# Fitting a helical minibinder to Ycf3

How can one small protein cover a greasy surface while also satisfying the acidic side chains along its edge? Nonpolar groups benefit from burial, but carboxylates that give up water need new partners. This site on the photosystem I assembly protein Ycf3 presents both.

Target sequence: MPRSRINGNFIDKTFTIVADILLRVIPTTSGEKEAFTYYRDGMSAQSEGNYAEALQNYYEAMRLEIDPYDRSYILYNIGLIHTSNGEHTKALEYYFRALERNPFLPQAFNNMAVICHYRGEQAIQQGDSEMAEAWFAQAAEYWKQAITLTPGNYIEAQNWLTITRRFE

Starting binder, 83 residues with three helices: SDISIIVSLVSIFLSRVSEFISENLSKHNKKSLLTQLDSFQNFFLFLFRKIIKRDNDDDDDDDDAIEKVRREYSYVYRKIEAN

Predicted complex (target, then binder):
Amino acid sequence: MPRSRINGNFIDKTFTIVADILLRVIPTTSGEKEAFTYYRDGMSAQSEGNYAEALQNYYEAMRLEIDPYDRSYILYNIGLIHTSNGEHTKALEYYFRALERNPFLPQAFNNMAVICHYRGEQAIQQGDSEMAEAWFAQAAEYWKQAITLTPGNYIEAQNWLTITRRFE
Amino acid sequence: SDISIIVSLVSIFLSRVSEFISENLSKHNKKSLLTQLDSFQNFFLFLFRKIIKRDNDDDDDDDDAIEKVRREYSYVYRKIEAN
């Protein structure tokens, strides 16, 4: 196998061992186990870069998972795949859908902010300062939400908000 | 209890991650690692919810365990960002 994910291999293997132990020893209903197994298999495929397989597993997990809050974890991962594929509009849609059901996902707010910030920088490169300001204002709002939920985690975002004077 | 098992294994996992950071991680790998950790945290939080819903108990210890996991991940997250 090629070593396309060199630095994540140890951590992925450690996670897999822990996850497999937990799924064997913690009793769940047959339906809960099936949905959660698709979710884990989607994560495994995603970590290998097999995004089509990951999406198939995530859609099966979502079909079986009836709790809207629990669906937020699946929707977030689908958003990650779209981000990795450069499909930023779709990524934003999935992150937003996840946050509608579970507003306690600071990583979703952070990822939305990163996309908005990227779009603001693109607008600068194109000479559209009004569009750039709109995107940067949106990035600031999402980063403030992420920081509110998890103070101290988003050091680069906090620095950017301070330097650009966008905390208010 | 099932929650105690999860907390113990999460702590072991995070200890292994902290050792890896101390020995091996360059700053160029930070974003990918943070994304992986977010996904792993979500896996454990999702599992907590399955156990809590199954027990159908309003238990302050269950809420405390969830918050403990969130705090432990936030601590490791900050360590990675700072390096």

All structures and effects on binding here are inferred by computation, not observed in experiments. Each step applies changes to the template, meaning the best design so far. Changes always refer to binder residues.

## 1. F43->L + R49->Y

Problem: Binder F43 nestles among target F15, A19, L23, F36, Y39, R40 and M43, while binder R49 forms salt bridges with target D67 and D70. What do leucine and tyrosine do in their places?

Solution: The design ranks far worse, and the template stays. No reliable bound structure emerges. Losing a buried ring, a charge or both could be responsible.

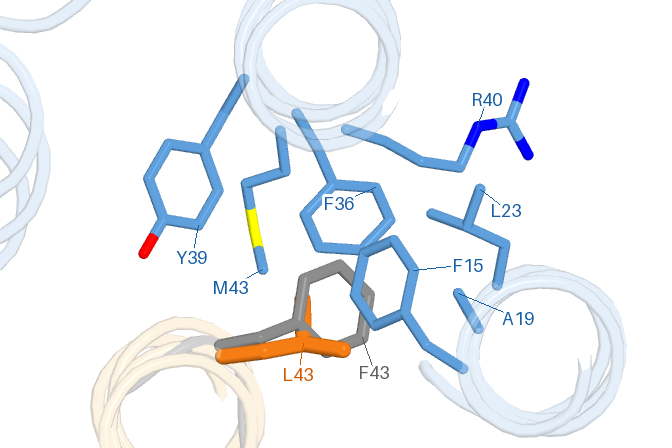
F43->L with target F15, F36, Y39 and M43, showing the old side chain in gray, the new in orange and the target in blue. Dashes in these pictures mark polar contacts in a single prediction; the text follows the consensus of the predictions, so the two can differ.

## 2. D2->L + S74->H

Problem: On helix 1, D2 touches target I26; on helix 3, S74 hydrogen-bonds to target N153. How do leucine and histidine compare?

Solution: Predicted affinity is about the same, so neither is kept. The leucine meets target P27 and the histidine target T150, perhaps trading one modest contact for another.

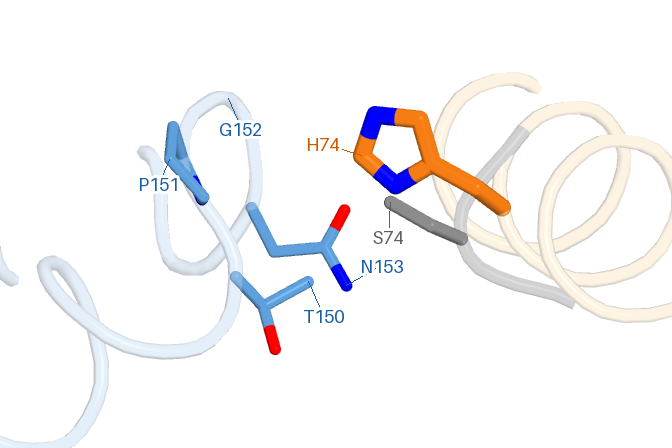
S74->H with target T150, P151, G152 and N153.

## 3. N29->S + R49->K

Problem: Binder loop residue N29 grazes target N7, and binder R49 lies against target Y69 while pairing with D67 and D70. What follows from a smaller loop residue and a different cation?

Solution: The pair is disfavored by the calculation and dropped. Lysine keeps both salt bridges, and serine has no lasting contact. A few contacts shift elsewhere, but none clearly explains the decline.

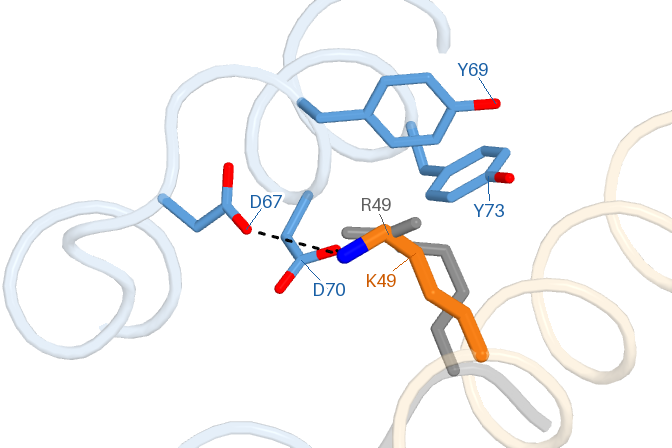
R49->K with target D67, Y69, D70 and Y73.

## 4. F20->Y + F46->K

Problem: On helix 1, F20 covers target N7, F10 and I11. On helix 2, F46 sits among target F36, Y39, E65, D70, Y73 and I74. What happens when both become more polar?

Solution: The design ranks better and becomes the template. Tyrosine hydrogen-bonds to the backbone of target N7, while lysine keeps most of the ring's neighbors and adds a salt bridge to target E65. Elsewhere, binder K31 pairs with target E156 and binder S39 hydrogen-bonds to target N77. A flexible chain may suit the partly aromatic, partly acidic pocket better than a ring, though neither change can claim the gain alone.

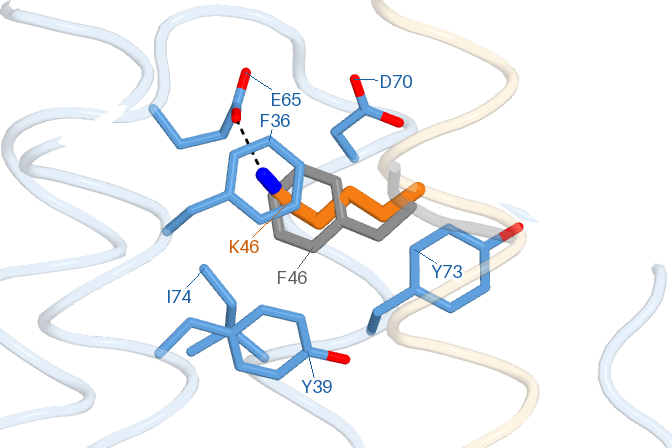
F46->K with target F36, Y39, E65, D70 and Y73.

## 5. Q36->K + I51->T

Problem: On helix 2, Q36 now only brushes target I11 and D12, and binder I51 rests on target I26. How do an added charge and a smaller side chain fare?

Solution: Predicted affinity is higher, and both changes join the template. Lysine forms a salt bridge with target D12, while threonine hardly reaches target I26. The charge pair is a plausible cause, but it is not tested separately.

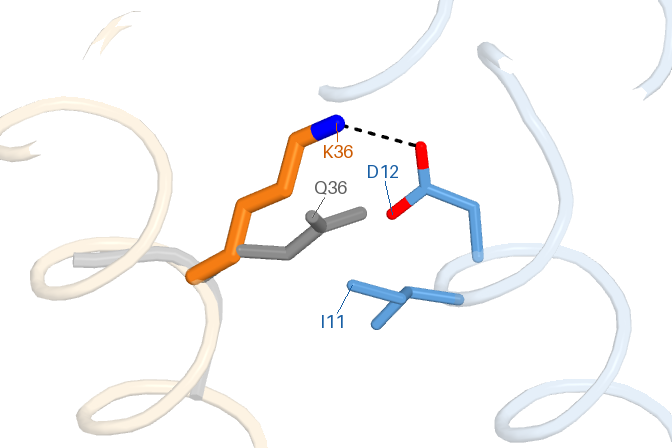
Q36->K with target I11 and D12.

## 6. N29->Q + L47->M

Problem: Binder N29 has no stable partner, and binder L47 touches target L22 and F36. Does extra length matter?

Solution: The ranking hardly moves, and the template stands. Glutamine stays unengaged, while methionine also reaches target I26. Binder E81 loses its hydrogen bonds to the target backbone, possibly offsetting that contact.

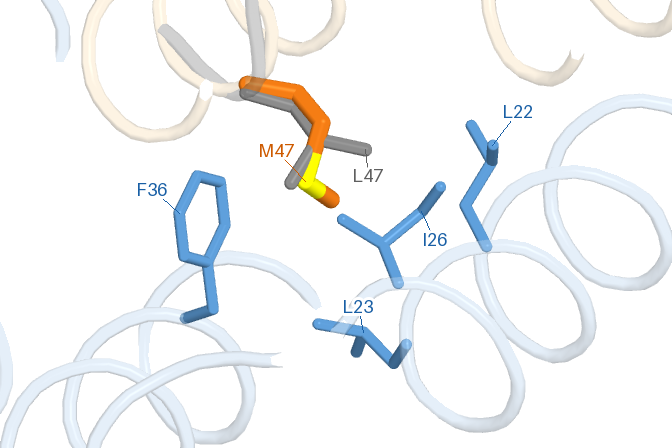
L47->M with target L22, L23, I26 and F36.

## 7. F43->M + K53->L

Problem: Binder F43 fills the pocket around target F15, F36 and Y39, and binder K53 pairs with target D67. What is the effect of methionine and leucine here?

Solution: This is expected to be a much weaker binder and is discarded. The new methionine misses target L23 and R40, and leucine cannot form the salt bridge. As in step 1, a ring and a charge disappear together, so poorer pocket filling is only a suspect.

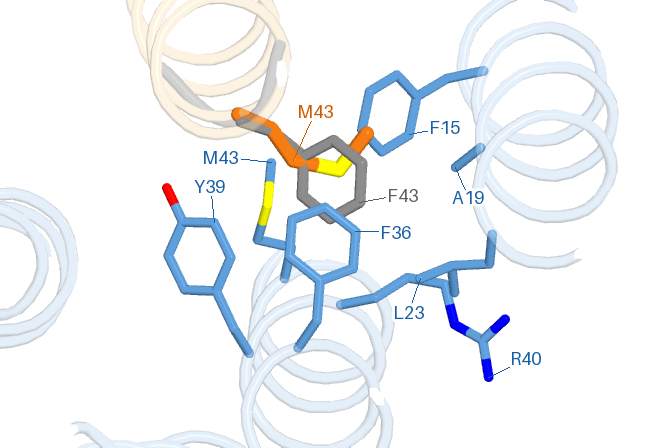
F43->M with target F15, L23, F36, Y39 and R40.

## 8. F13->M + Y75->K

Problem: On helix 1, F13 lies against target T14 and F15; on helix 3, Y75 has no persistent target contact. What if both rings go?

Solution: The design ranks level with the template, which stays. Methionine keeps both neighbors and adds target V18, suggesting that this position needs nonpolar bulk more than aromaticity.

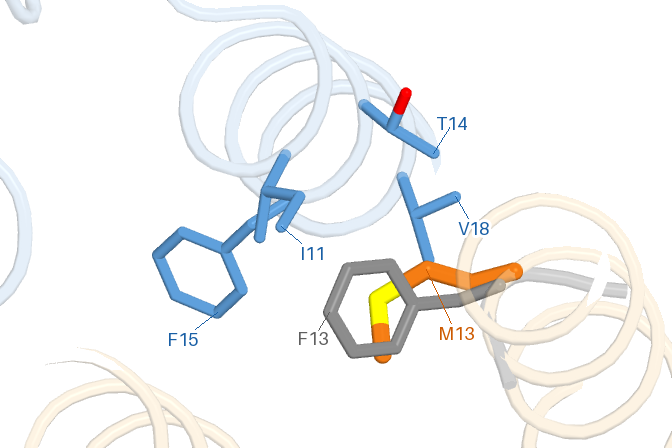
F13->M with target I11, T14, F15 and V18.

## 9. R16->N + K46->M

Problem: Binder R16 skims target F10 and T14, while binder K46 pairs with target E65. How does removing both charges play out?

Solution: Predicted affinity is essentially unchanged, and neither change is adopted. Asparagine settles against target F10. Methionine keeps the lysine's neighbors without its salt bridge, so flexibility or shape may count for more than charge at position 46.

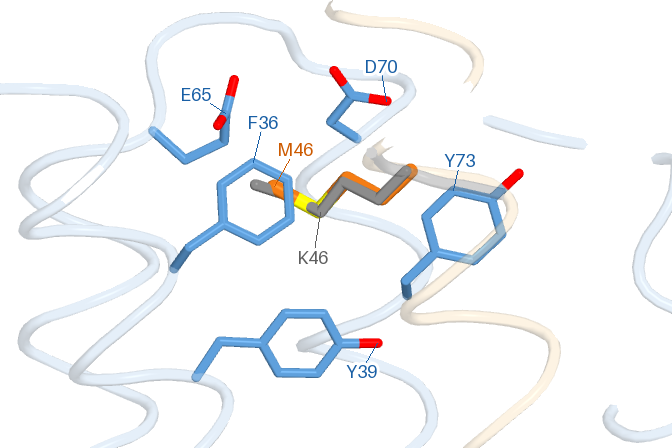
K46->M with target F36, Y39, E65, D70 and Y73.

## 10. I5->L + D38->N

Problem: Binder I5 touches target I26, and binder D38 touches target Q107. Does the site distinguish them from close relatives?

Solution: The calculation shows no real preference, so the template remains. Leucine shifts to target V25 and asparagine stays on target Q107, a contact that seems not to need a charge.

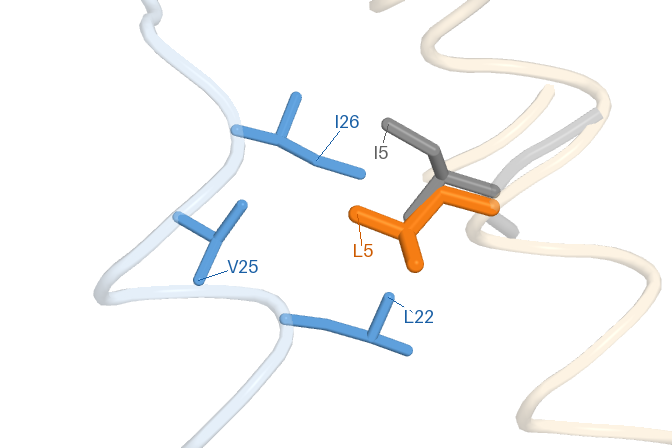
I5->L with target L22, V25 and I26.

## 11. H28->K + E81->D

Problem: Binder loop residue H28 just reaches target G8. On helix 3, E81 rests against target Y154 and I155 and hydrogen-bonds to their backbone. What do a lysine and a shorter acid bring?

Solution: The design ranks about the same and is set aside. Lysine finds no regular partner. Aspartate loses the packing but keeps both hydrogen bonds, which may be all this position needs.

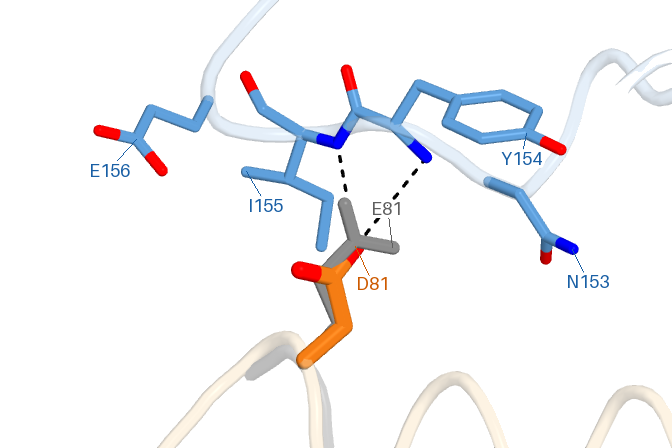
E81->D with target N153, Y154, I155 and E156.

## 12. Y20->M + F43->M

Problem: Binder Y20 covers target F10 and I11, and binder F43 sits between target F15, F36 and their neighbors. How does methionine compare at both sites?

Solution: Predicted affinity is far lower, and the template is retained. Binder M20 keeps both partners, but binder M43 loses target L23, R40 and M43. Three different pairs lacking the ring at 43 now rank far worse, which implicates that position without isolating it.

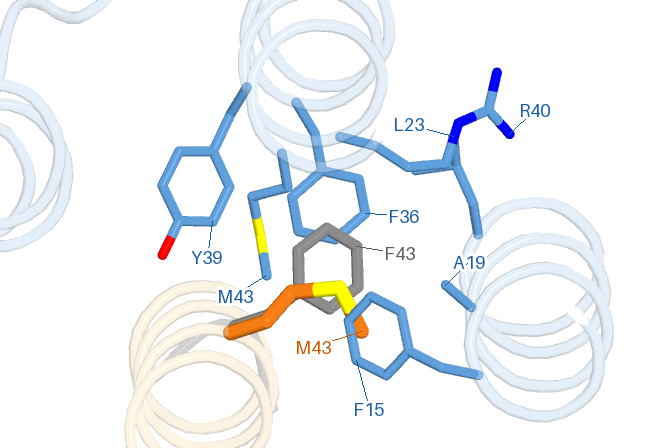
F43->M with target F15, L23, F36, R40 and M43.

## 13. F40->Y + L45->I

Problem: On helix 2, F40 contacts target I11, F15 and M43, while binder L45 grazes target Y73. What comes of adding a hydroxyl and moving a branch?

Solution: The ranking is much the same, so neither is carried forward. Tyrosine keeps the packing and hydrogen-bonds to target D12; isoleucine remains marginal. The new bond may merely repay the cost of taking a hydroxyl out of water.

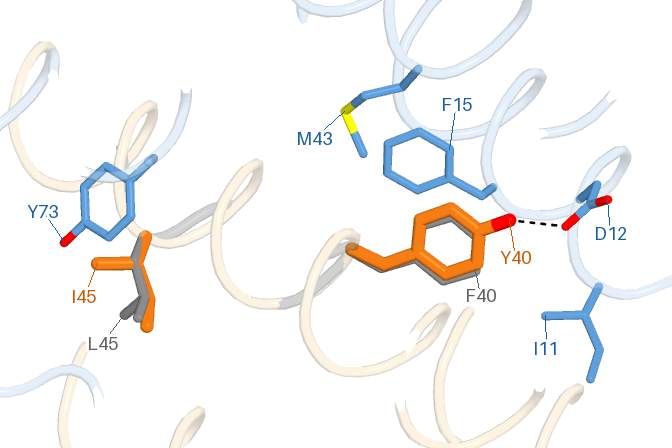
F40->Y + L45->I with target I11, D12, F15, M43 and Y73.

## 14. R49->S + K53->H

Problem: Binder R49 and K53 both pair with target D67, and the arginine also with target D70. How does this acidic patch respond to serine and histidine?

Solution: Predicted affinity holds about steady, and the template stays. Serine hydrogen-bonds to target D70, and histidine only brushes target D67. The lost salt bridges may be worth little in competition with water, which makes charge loss a less likely explanation for steps 1 and 7.

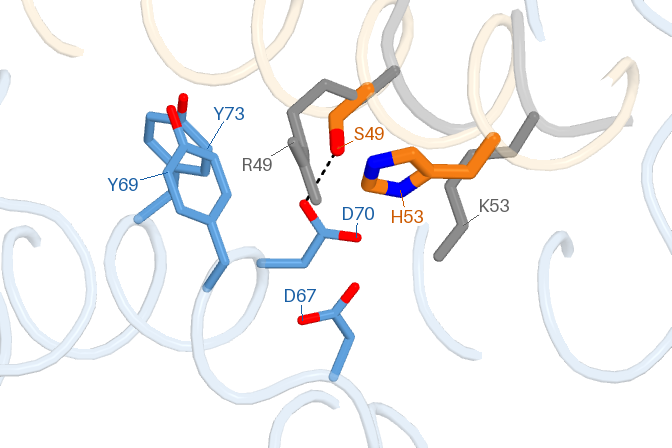
R49->S + K53->H with target D67, Y69, D70 and Y73.

## 15. F43->Y + L47->A

Problem: Binder F43 occupies the pocket lined by target A19 and F36. One turn along, binder L47 touches target L22 and F36. What happens when one grows and the other shrinks?

Solution: The pair is neither favored nor disfavored by the calculation and is not kept. Tyrosine retains most pocket contacts, hydrogen-bonds to the backbone of target A19 and picks up target L22, which alanine gives up. This supports the idea that the pocket prefers an aromatic ring.

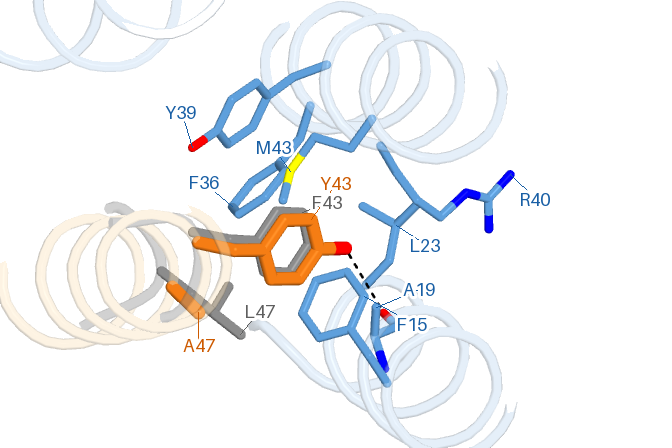
F43->Y + L47->A with target F15, A19, F36 and Y39.

## 16. I6->V + F40->Q

Problem: Binder I6 rests on target L22 and I26, and binder F40 on target I11, F15 and M43. What does trimming their nonpolar surface do?

Solution: The design ranks alongside the template, which is unchanged. Valine keeps both partners, while glutamine keeps only target F15. Binder K36 now touches target I11, perhaps compensating in part.

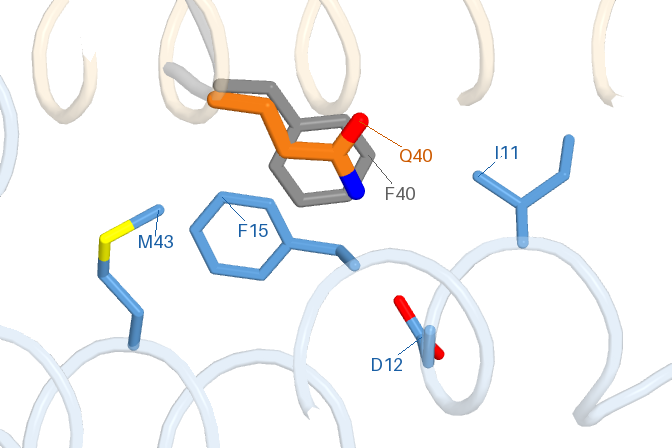
F40->Q with target I11, D12, F15 and M43.

## What Ycf3 wants from a binder

The best design comes from step 5 and carries F20->Y + Q36->K + F46->K + I51->T. It is expected to be a stronger binder than the start, and its interface is modelled with confidence.

Final sequence: SDISIIVSLVSIFLSRVSEYISENLSKHNKKSLLTKLDSFQNFFLKLFRKTIKRDNDDDDDDDDAIEKVRREYSYVYRKIEAN

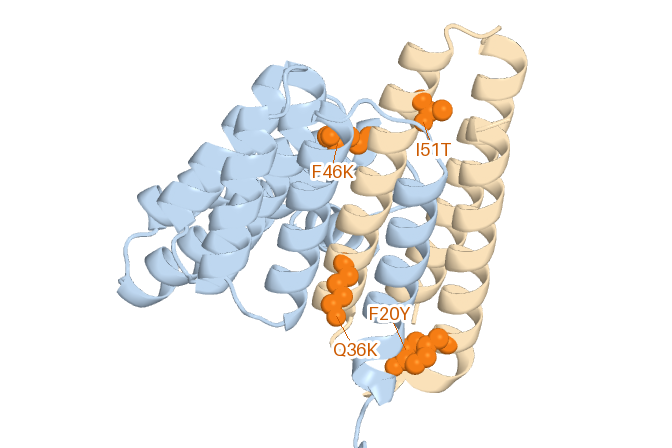
The final complex, with the target in pale blue, the binder in pale orange and side chains that differ from the start as orange spheres.

Above all, the predictions favor an aromatic ring at binder position 43, in the pocket around target F15, F36 and Y39. Phenylalanine serves, as does tyrosine alongside alanine at 47. They argue against leucine or methionine at 43, since every pair containing either ranks far worse.

Around that anchor, they favor lysine at binder position 36 facing target D12, and a long flexible chain, lysine or methionine, at binder position 46. These lysines arrive with threonine at 51 and tyrosine at 20, respectively, which may share the credit.

Binder positions 5, 6 and 13 cover the target's nonpolar stretch and accept other nonpolar side chains, while position 40 tolerates tyrosine or glutamine. The salt bridges from binder positions 49 and 53 appear dispensable, although N29->S + R49->K ranks lower for unclear reasons. An extra contact alone is no promise of higher predicted affinity.